The binder covers a broad, mostly helical surface of a MarR family transcriptional regulator from Streptococcus. Leucine, methionine and phenylalanine side chains form a hydrophobic stretch there, bordered by charged and polar residues. The starting design is a minibinder of 67 residues in three helices. Every structure and outcome described here is a computational prediction, not a measurement.

Target sequence: MENPLQKARILVNQLEKYLDRYAKEYDVEHLAGPQGHLVMHLYKHPDKDMSIKDAEEILHISKSVASNLVKRMEKNGFIAIVPSKTDKRVKYLYLTHLGKQKATQFEIFLEKLHSTMLAGITKEEIRTTKKVIRTLAKNMAMEDFD

Starting binder sequence: LKERNIRSANRGSFTAVIFDYYQDEFKELQEDLQKIFNYFAKRLPGDEEAIDTVAKLLAMIYFLLIN

Backbone model:
Amino acid sequence: MENPLQKARILVNQLEKYLDRYAKEYDVEHLAGPQGHLVMHLYKHPDKDMSIKDAEEILHISKSVASNLVKRMEKNGFIAIVPSKTDKRVKYLYLTHLGKQKATQFEIFLEKLHSTMLAGITKEEIRTTKKVIRTLAKNMAMEDFD
Amino acid sequence: LKERNIRSANRGSFTAVIFDYYQDEFKELQEDLQKIFNYFAKRLPGDEEAIDTVAKLLAMIYFLLIN
Repeated sequence: MENPLQKARILVNQLEKYLDRYAKEYDVEHLAGPQGHLVMHLYKHPDKDMSIKDAEEILHISKSVASNLVKRMEKNGFIAIVPSKTDKRVKYLYLTHLGKQKATQFEIFLEKLHSTMLAGITKEEIRTTKKVIRTLAKNMAMEDFD
Repeated sequence: LKERNIRSANRGSFTAVIFDYYQDEFKELQEDLQKIFNYFAKRLPGDEEAIDTVAKLLAMIYFLLIN
């Protein structure tokens, strides 16, 4: 006997499989998970330096996990790791040309995914859905207050 | 004690990347979805798979509604 959460879990798994297959078509399948997080963060904030320590905070991961992640991203050619001029213990992350290309491809993938998933859904239905979500959030927050 | 939110539970998938990328596009909606997430996370203590499922669903809802 399945409960609603088990049905939701099955749906989410199917959704993730769909996203993986669709991402492969756009040659962005390797941007799933942490690599994608950092690539897209760097892409969105080109005027800010990001250290490996910043990656730890953004992803909520340990120093060792972050170090292994950025080494893998460098090996894949998405980022360059550059020591700080003033503190050699600090290393900064910069997108390579390939990293920027992948980020652009990911944006195209996201735009296409969004339009495909919303096909046949009207703007009025979206607006109504936003209102329903607001009401649900309000009701659920009231159930949690002291 | 405040470690649970959509971002942390949603780690390691395309839904998490999508959610993080658009996190500033519609802050009111994000706050609403965070309230909904908090409601379920509080009532599902220790059920990490269910909490993760809720987070992923809410992240995709966010993505679909931000335009």

Binder helix 1 lies against the target's His37, Phe106 and Leu110. Helix 2 follows the target's last helix from Ile133 to Asp144, and helix 3 runs from target Ala8 and Val12 across to His114, Met117 and Lys130. Each mutant is made from the incumbent, the best design so far, and compared with it.

## Mutant 1: K56Q

The binder's Lys56, in helix 3, rests against target Val12 and Glu16. Changing it to glutamine is predicted to be neutral, and the starting design remains the incumbent. Glutamine keeps the Val12 contact and hydrogen bonds to Glu16, suggesting that a positive charge is dispensable here.

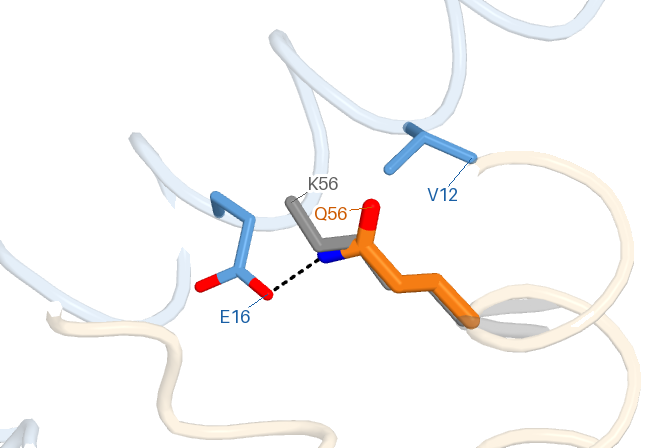
K56Q beside target Val12 and Glu16, with the old side chain gray, the new one orange and target residues blue. These views use one predicted model apiece and draw its polar contacts as dashes; the text follows the consensus of the predictions, so the two can differ.

## Mutant 2: L65V

Near the end of helix 3, binder Leu65 touches target Ile126, Thr129 and Lys130. The valine mutant underperforms in silico and is set aside. Valine no longer reaches Ile126, and neighboring binder residues lose target Met117 and Leu118. A shorter, β-branched side chain probably seats this helix end less well.

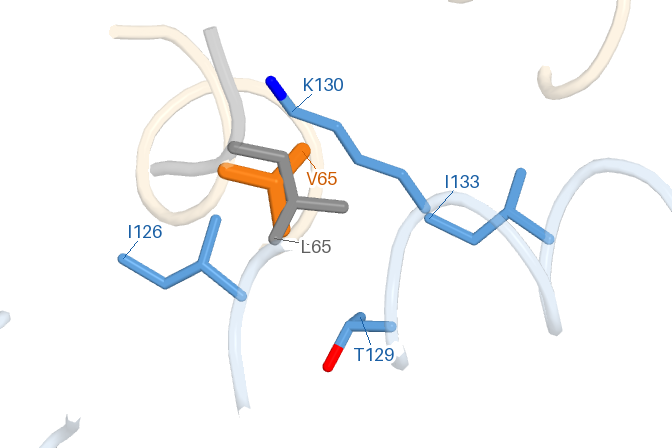
L65V with target Ile126, Thr129, Lys130 and Ile133.

## Mutant 3: L44F

Phenylalanine replaces Leu44, a binder loop residue that contacts target Leu5. The change is predicted to be harmless, but is not kept. The ring meets the same leucine and nothing more, so its extra surface apparently goes unused.

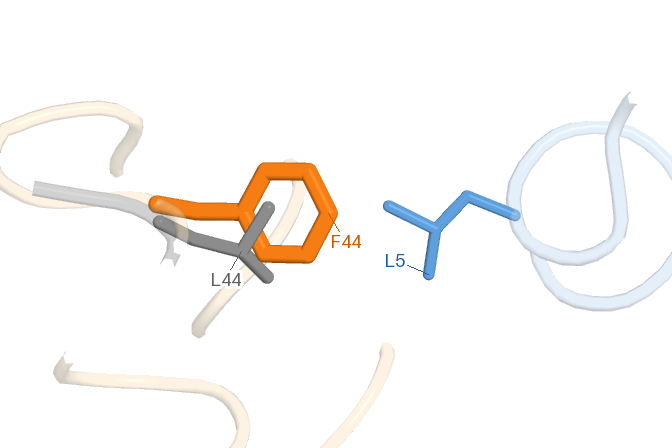
L44F next to target Leu5.

## Mutant 4: A16Y, V17L, L65D, N67Y

In helix 1, binder Ala16 grazes target His37, while Val17 sits against target Gly33, Gly36, His37 and Phe106. Binder Leu65 contacts the target's Ile126, Thr129 and Lys130, and the terminal Asn67 hydrogen bonds to target His114. The combination is inferior by the score and is dropped.

Leu17 trades the target glycines for Leu31, and Asp65 forms a salt bridge with Lys130 but loses Thr129. Tyr16 still only grazes His37, while Tyr67 adds target Glu111. Losing hydrophobic character at position 65 may contribute, though no change is isolated.

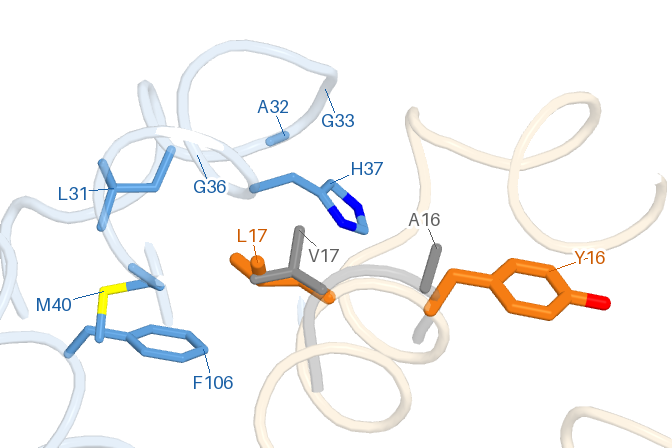
V17L and A16Y among target Leu31, Gly33, Gly36, His37 and Phe106.

## Mutant 5: F14M

Binder Phe14, in helix 1, lies against target Leu19, Ala23, Glu29, Leu31, Ala32 and Phe106. With methionine there, the mutant outperforms the starting design in silico and becomes the incumbent.

Met14 retains target Leu19, Ala32 and Phe106 and reaches Phe109. Binder Arg7 and Thr15 also gain hydrogen bonds, to the target's Ile58 backbone and Glu16 respectively. The flexible, nonpolar chain may settle into this hydrophobic patch in a way that positions its neighbors better.

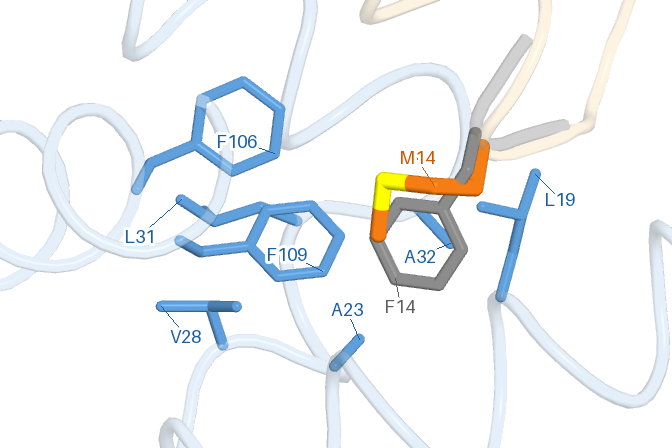
F14M amid target Leu19, Ala23, Ala32, Phe106 and Phe109.

## Mutant 6: L29I, F40Y, R43W, F63L

On binder helix 2, Leu29 skims target Ile133, Phe40 contacts target Met140, and Arg43 pairs with target Asp144. Phe63, on helix 3, covers target Leu110, Leu113 and His114. Together the changes are predicted to be strongly deleterious, and none is retained.

Trp43 makes no stable contact, and Leu63 touches only target Met117. Ile29 meets target Lys130, while Tyr40 stays on Met140. The lost salt bridge and aromatic packing are both plausible causes.

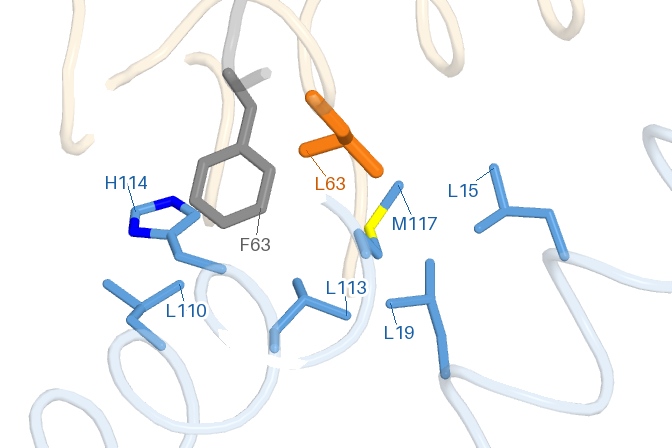
F63L with target Leu110, Leu113, His114 and Met117.

## Mutant 7: Y21W, Y39Q, L44V, N67I

Binder Tyr21, in helix 1, lies among target Met40, Lys44 and Leu110 and hydrogen bonds to Glu107. Binder Tyr39, in helix 2, contacts target Met140; Leu44 now only brushes target Leu5, and Asn67 target Lys123 and Lys130. This mutant is expected to be a much weaker binder, so the incumbent stands.

Trp21 adds target Tyr43 and Phe106 but forfeits the Glu107 hydrogen bond. Gln39 remains on Met140, Val44 has no lasting contact, and Ile67 meets target Ile126. Removing the tyrosines may cost more than the new packing returns.

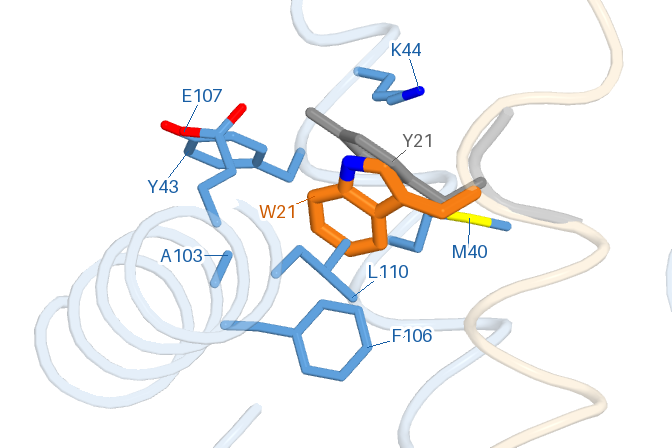
Y21W among target Met40, Tyr43, Lys44, Phe106, Glu107 and Leu110.

## Mutant 8: F26L, L33I, K42N, R43K

The binder's loop residue Phe26 leans on target Lys130. In helix 2, Leu33 touches target Ile133, and both Lys42 and Arg43 form salt bridges with target Asp144. The set is predicted to be harmful and is discarded.

Both bridges disappear, leaving Asn42 against target Phe145 and Lys43 just grazing it. Leu26 loosens on Lys130, while Ile33 keeps Ile133. Poorer charge pairing with the target's acidic tail is a likely contributor.

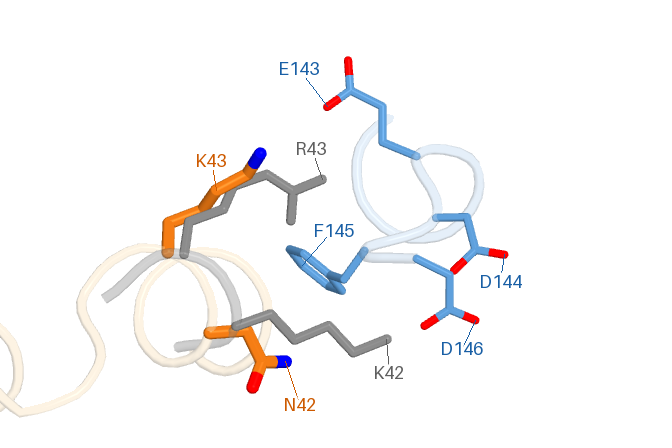
K42N and R43K near target Glu143, Asp144, Phe145 and Asp146.

## Mutant 9: K35E, L44Q, K56E, F63Q

Binder Lys35, in helix 2, touches target Ala137, and Leu44 brushes target Leu5. In helix 3, Lys56 meets target Val12 and Glu16, and Phe63 covers target Leu110, Leu113 and His114. By the score, the mutant is far inferior, and it is rejected.

Gln63 only skims target Leu19 and His114, and Gln44 finds no stable partner. Glu35 adds target Ala141 but approaches the like-charged Asp144, while Glu56 keeps only Val12. Charge repulsion probably compounds the loss of hydrophobic packing.

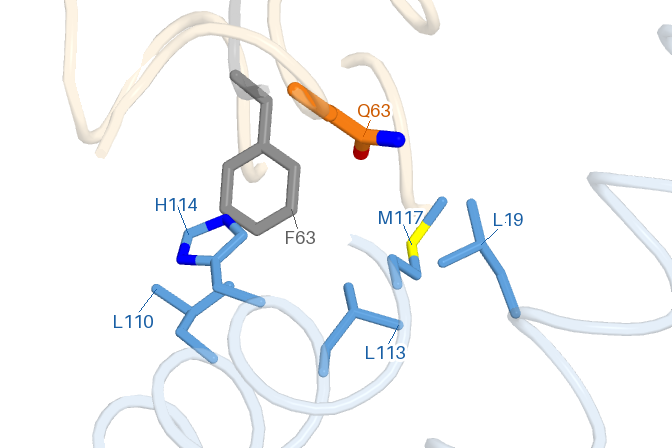
F63Q with target Leu19, Leu110, Leu113 and His114.

## Mutant 10: M14I, V17N, Y39F, K42N

Binder Met14 contacts target Leu19, Ala32, Phe106 and Phe109, and Val17 fits against the target around Gly33, Gly36 and Phe106. Binder Tyr39 touches target Met140, and Lys42 pairs with target Asp144. In silico, the mutant underperforms the incumbent, which stays.

Ile14 loses Ala32, and Asn17 hydrogen bonds to the Gly36 backbone but leaves Ala32 and Gly33. Phe39 adds target Glu143, while Asn42 replaces the salt bridge with a hydrogen bond. Placing a polar amide beside Phe106 may be one of several costs.

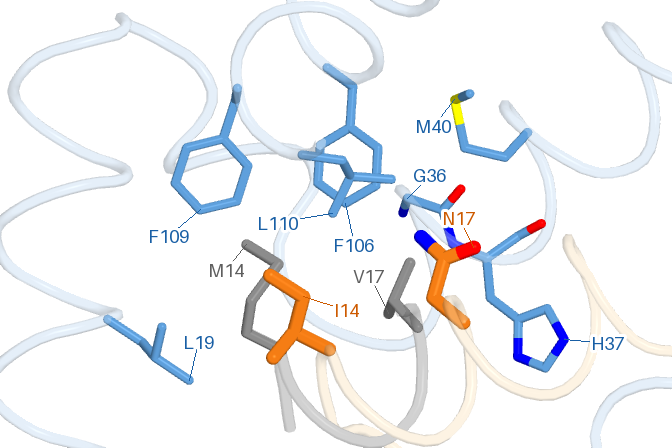
M14I and V17N with target Leu19, Gly36, His37, Phe106 and Phe109.

## Mutant 11: F26D, A50G, M60F, I66K

In the binder's loops, Phe26 leans on target Lys130 and Ile66 has no regular partner. In helix 3, Ala50 touches target Leu5, and Met60 lies on target Leu15, Leu19 and Met117. The combination is predicted to be beneficial, and all four changes pass into the new incumbent.

Asp26 forms a salt bridge with Lys130, and Phe60 sets a ring against the same residues that methionine touched. Gly50 and Lys66 merely graze target Leu5 and His114, respectively. Binder Tyr39 gains a hydrogen bond to target Glu143, and Asn67 one to Lys130. Charge pairing and fuller hydrophobic packing are plausible reasons, but their contributions cannot be separated.

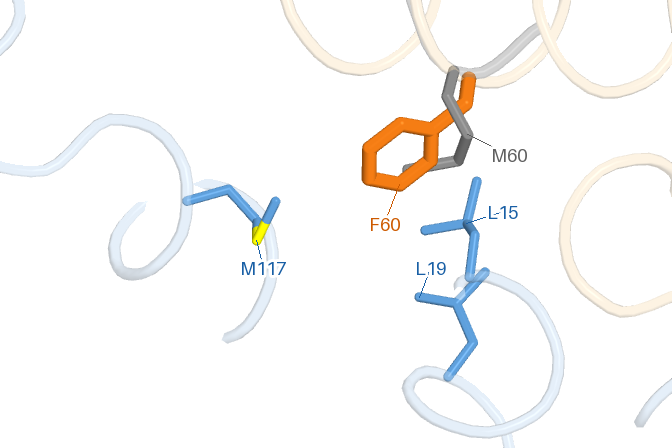
M60F against target Leu15, Leu19 and Met117.

## Mutant 12: G12N, M14W, V17I, Y22T

The binder's loop residue Gly12 skims target Gly33. Met14 occupies the patch around target Leu19 and Phe109, Val17 meets target Gly33, Gly36, His37 and Phe106, and binder Tyr22 touches target Leu110. The mutant performs on a par with the incumbent in silico and is not adopted.

Trp14 loses Phe109 but spreads to target Ala23, Glu29 and Leu31 and hydrogen bonds to target Asp20. Ile17 loses Gly33, Thr22 hardly reaches Leu110, and Asn12 stays peripheral. The patch apparently accepts a large side chain, although gains and losses may cancel.

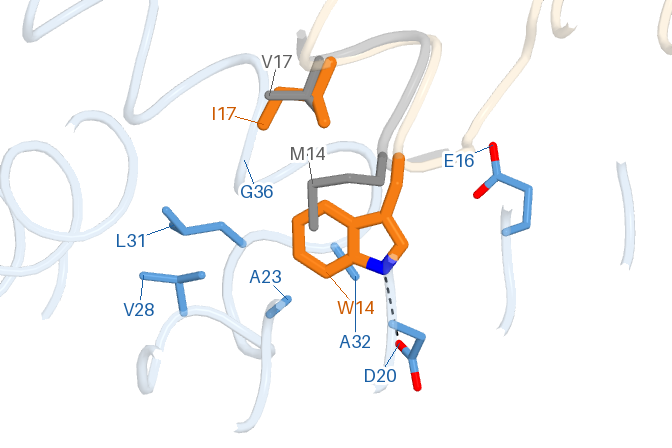
M14W and V17I near target Glu16, Asp20, Ala23, Leu31 and Gly36.

## Mutant 13: I18Y, T53V, L57F, F60V

Binder Ile18, in helix 1, contacts target Leu110. Along helix 3, Thr53 meets target Ala8, Arg9 and Val12, Leu57 shares Val12, and Phe60 covers target Leu15, Leu19 and Met117. The result is expected to be a weaker binder and is not carried forward.

Val60 reaches only Leu15. Val53 trades Val12 for target Leu5, and Phe57 adds target Leu11. Tyr18 keeps Leu110, but binder Tyr21 loses it. Underfilling the space at position 60 is a reasonable, unisolated explanation.

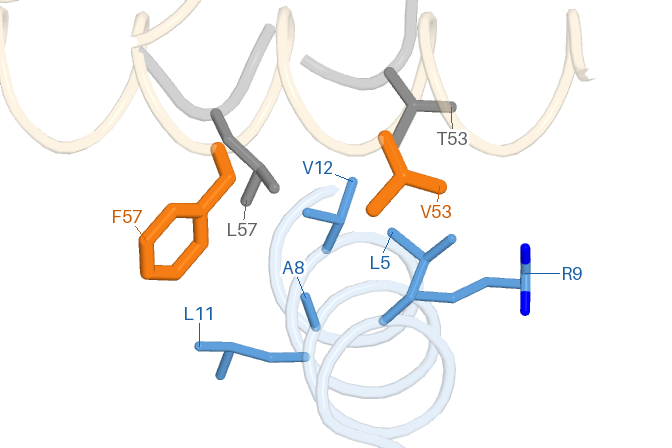
T53V and L57F along target Leu5, Ala8, Arg9, Leu11 and Val12.

## Mutant 14: R11Q

Arg11, in a binder loop, has no persistent contact with the target. Glutamine here is predicted to be neutral, leaving the incumbent in place. It hydrogen bonds to the backbone of target Leu59 and touches target His60, but such peripheral contacts may do little more than replace water.

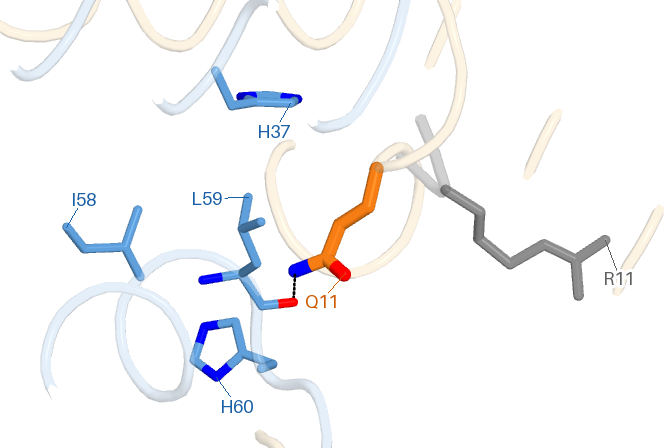
R11Q near target His37, Ile58, Leu59 and His60.

## Mutant 15: R7V, M14S, D32Q, L65N

The binder's loop residue Arg7 hydrogen bonds to target Ile58 and His60, and Asp32 in helix 2 pairs with target Arg134. Binder Met14 and Leu65 cover the patches around target Leu19 and Ile126, respectively. These changes are predicted to be deleterious and are dropped.

Ser14 hydrogen bonds to the backbone of target Ala32 but gives up the hydrophobic packing. Val7 disengages, Gln32 keeps contact without the salt bridge, and Asn65 loses target Lys130. Vacating the Leu19 patch probably matters, though any of these losses could contribute.

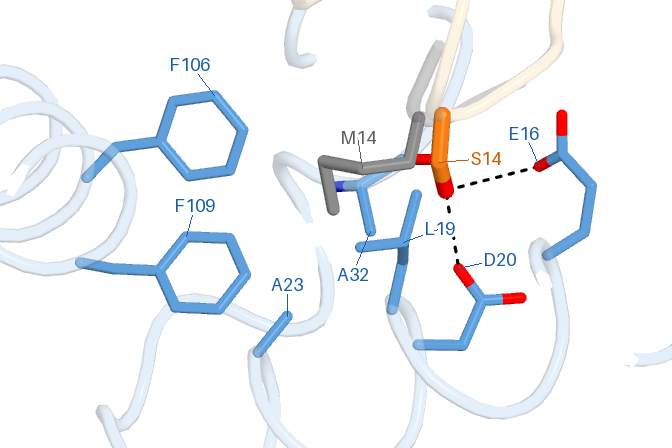
M14S with target Leu19, Ala32, Phe106 and Phe109.

## Mutant 16: N67S

The binder's last residue, Asn67, hydrogen bonds to target Lys130. Shortening it to serine is predicted to be harmless, and the incumbent is unchanged. Serine only brushes the lysine, while binder Met14 gains a backbone hydrogen bond with target Ala32. A bond at a mobile chain end is probably worth little.

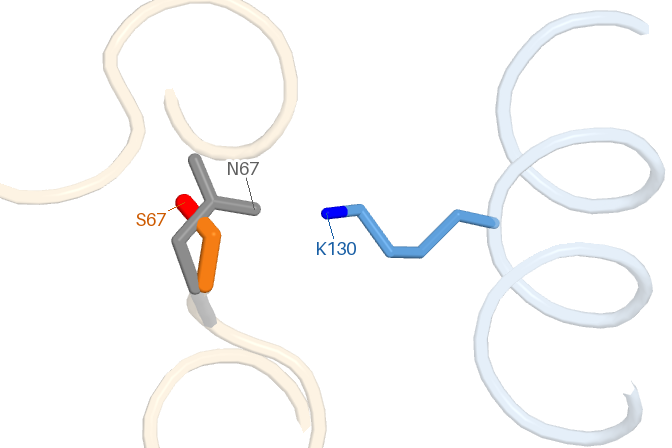
N67S beside target Lys130.

## Mutant 17: D20T, D26M, L64R, K66R

Binder Asp20, in helix 1, touches target His37, and Asp26 pairs with target Lys130. Leu64, in helix 3, rests on target Met117 and Leu118, and Lys66 grazes target His114. The mutant underperforms by a wide margin in silico and is rejected.

The binder can no longer be placed reliably on the target, so new contacts cannot explain the result. Putting arginine against a hydrophobic surface and removing the Asp26 salt bridge are both possible causes.

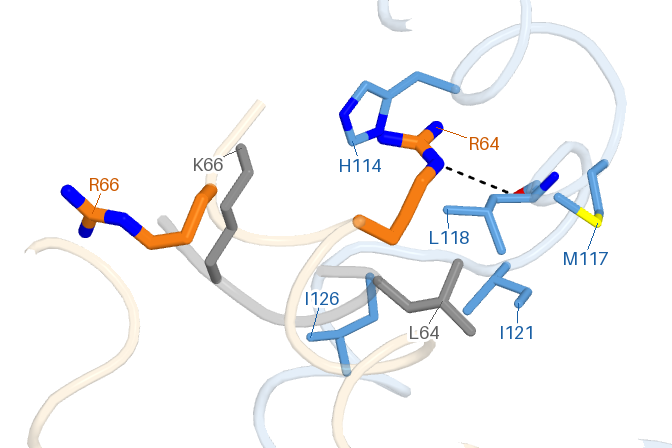
L64R and K66R with target His114, Met117, Leu118 and Ile126.

## Mutant 18: E28Q

Binder Glu28, in helix 2, forms a salt bridge with target Arg134. The glutamine mutant is comparable by the score and is not kept. Gln28 still lies against the arginine, while binder Glu49 loses its packing against target Arg9. The bridge may be dispensable because binder Asp32 also pairs with Arg134.

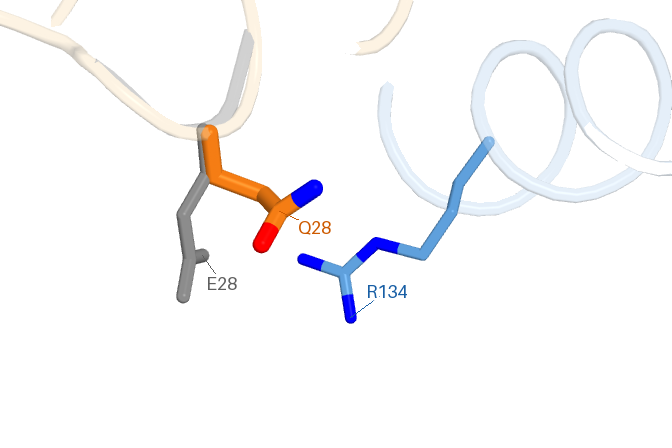
E28Q beside target Arg134.

## The resulting design and the target's preferences

The best design is mutant 11, which carries F14M, F26D, A50G, M60F and I66K. It outperforms the starting design in silico, and its interface is predicted with confidence.

Final binder sequence: LKERNIRSANRGSMTAVIFDYYQDEDKELQEDLQKIFNYFAKRLPGDEEGIDTVAKLLAFIYFLLKN

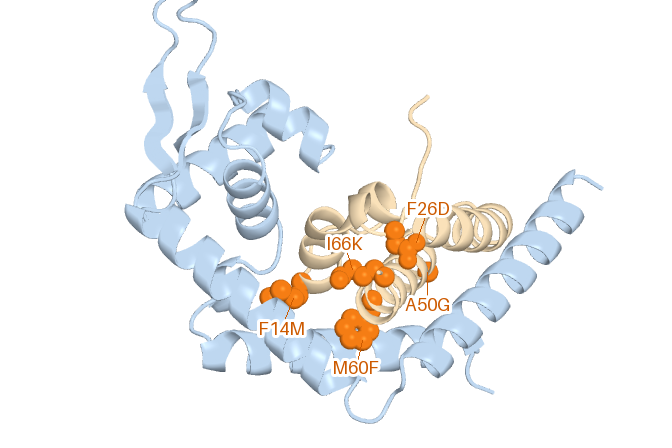
The final complex, with the target pale blue, the binder pale orange and side chains that differ from the start as orange spheres.

The predictions favor a hydrophobic core carried by binder helices 1 and 3. The clearest evidence comes from single changes: methionine is preferred to phenylalanine at position 14, against target Leu19, Phe106 and Phe109, and leucine to valine at 65, against target Ile126. Combined changes suggest, less firmly, a compact nonpolar residue at 17, tyrosine at 21 to bond with target Glu107, a large hydrophobic residue at 60, phenylalanine at 63 and leucine at 64.

Around this core, the predictions favor complementary charges: acidic binder residues at 26 and 32 facing target Lys130 and Arg134, and basic ones at 42 and 43 near target Asp144. This pattern also rests on combined changes. Binder positions 11, 28, 44, 56 and 67 each tolerate the substitution tried alone, without predicted gain.

The features to avoid are those that recur in disfavored mutants: shortened, polar or charged side chains at the hydrophobic anchors, and a loss of positive charge near the target's acidic tail. An extra hydrogen bond at the rim is not expected to make up for lost packing in the core.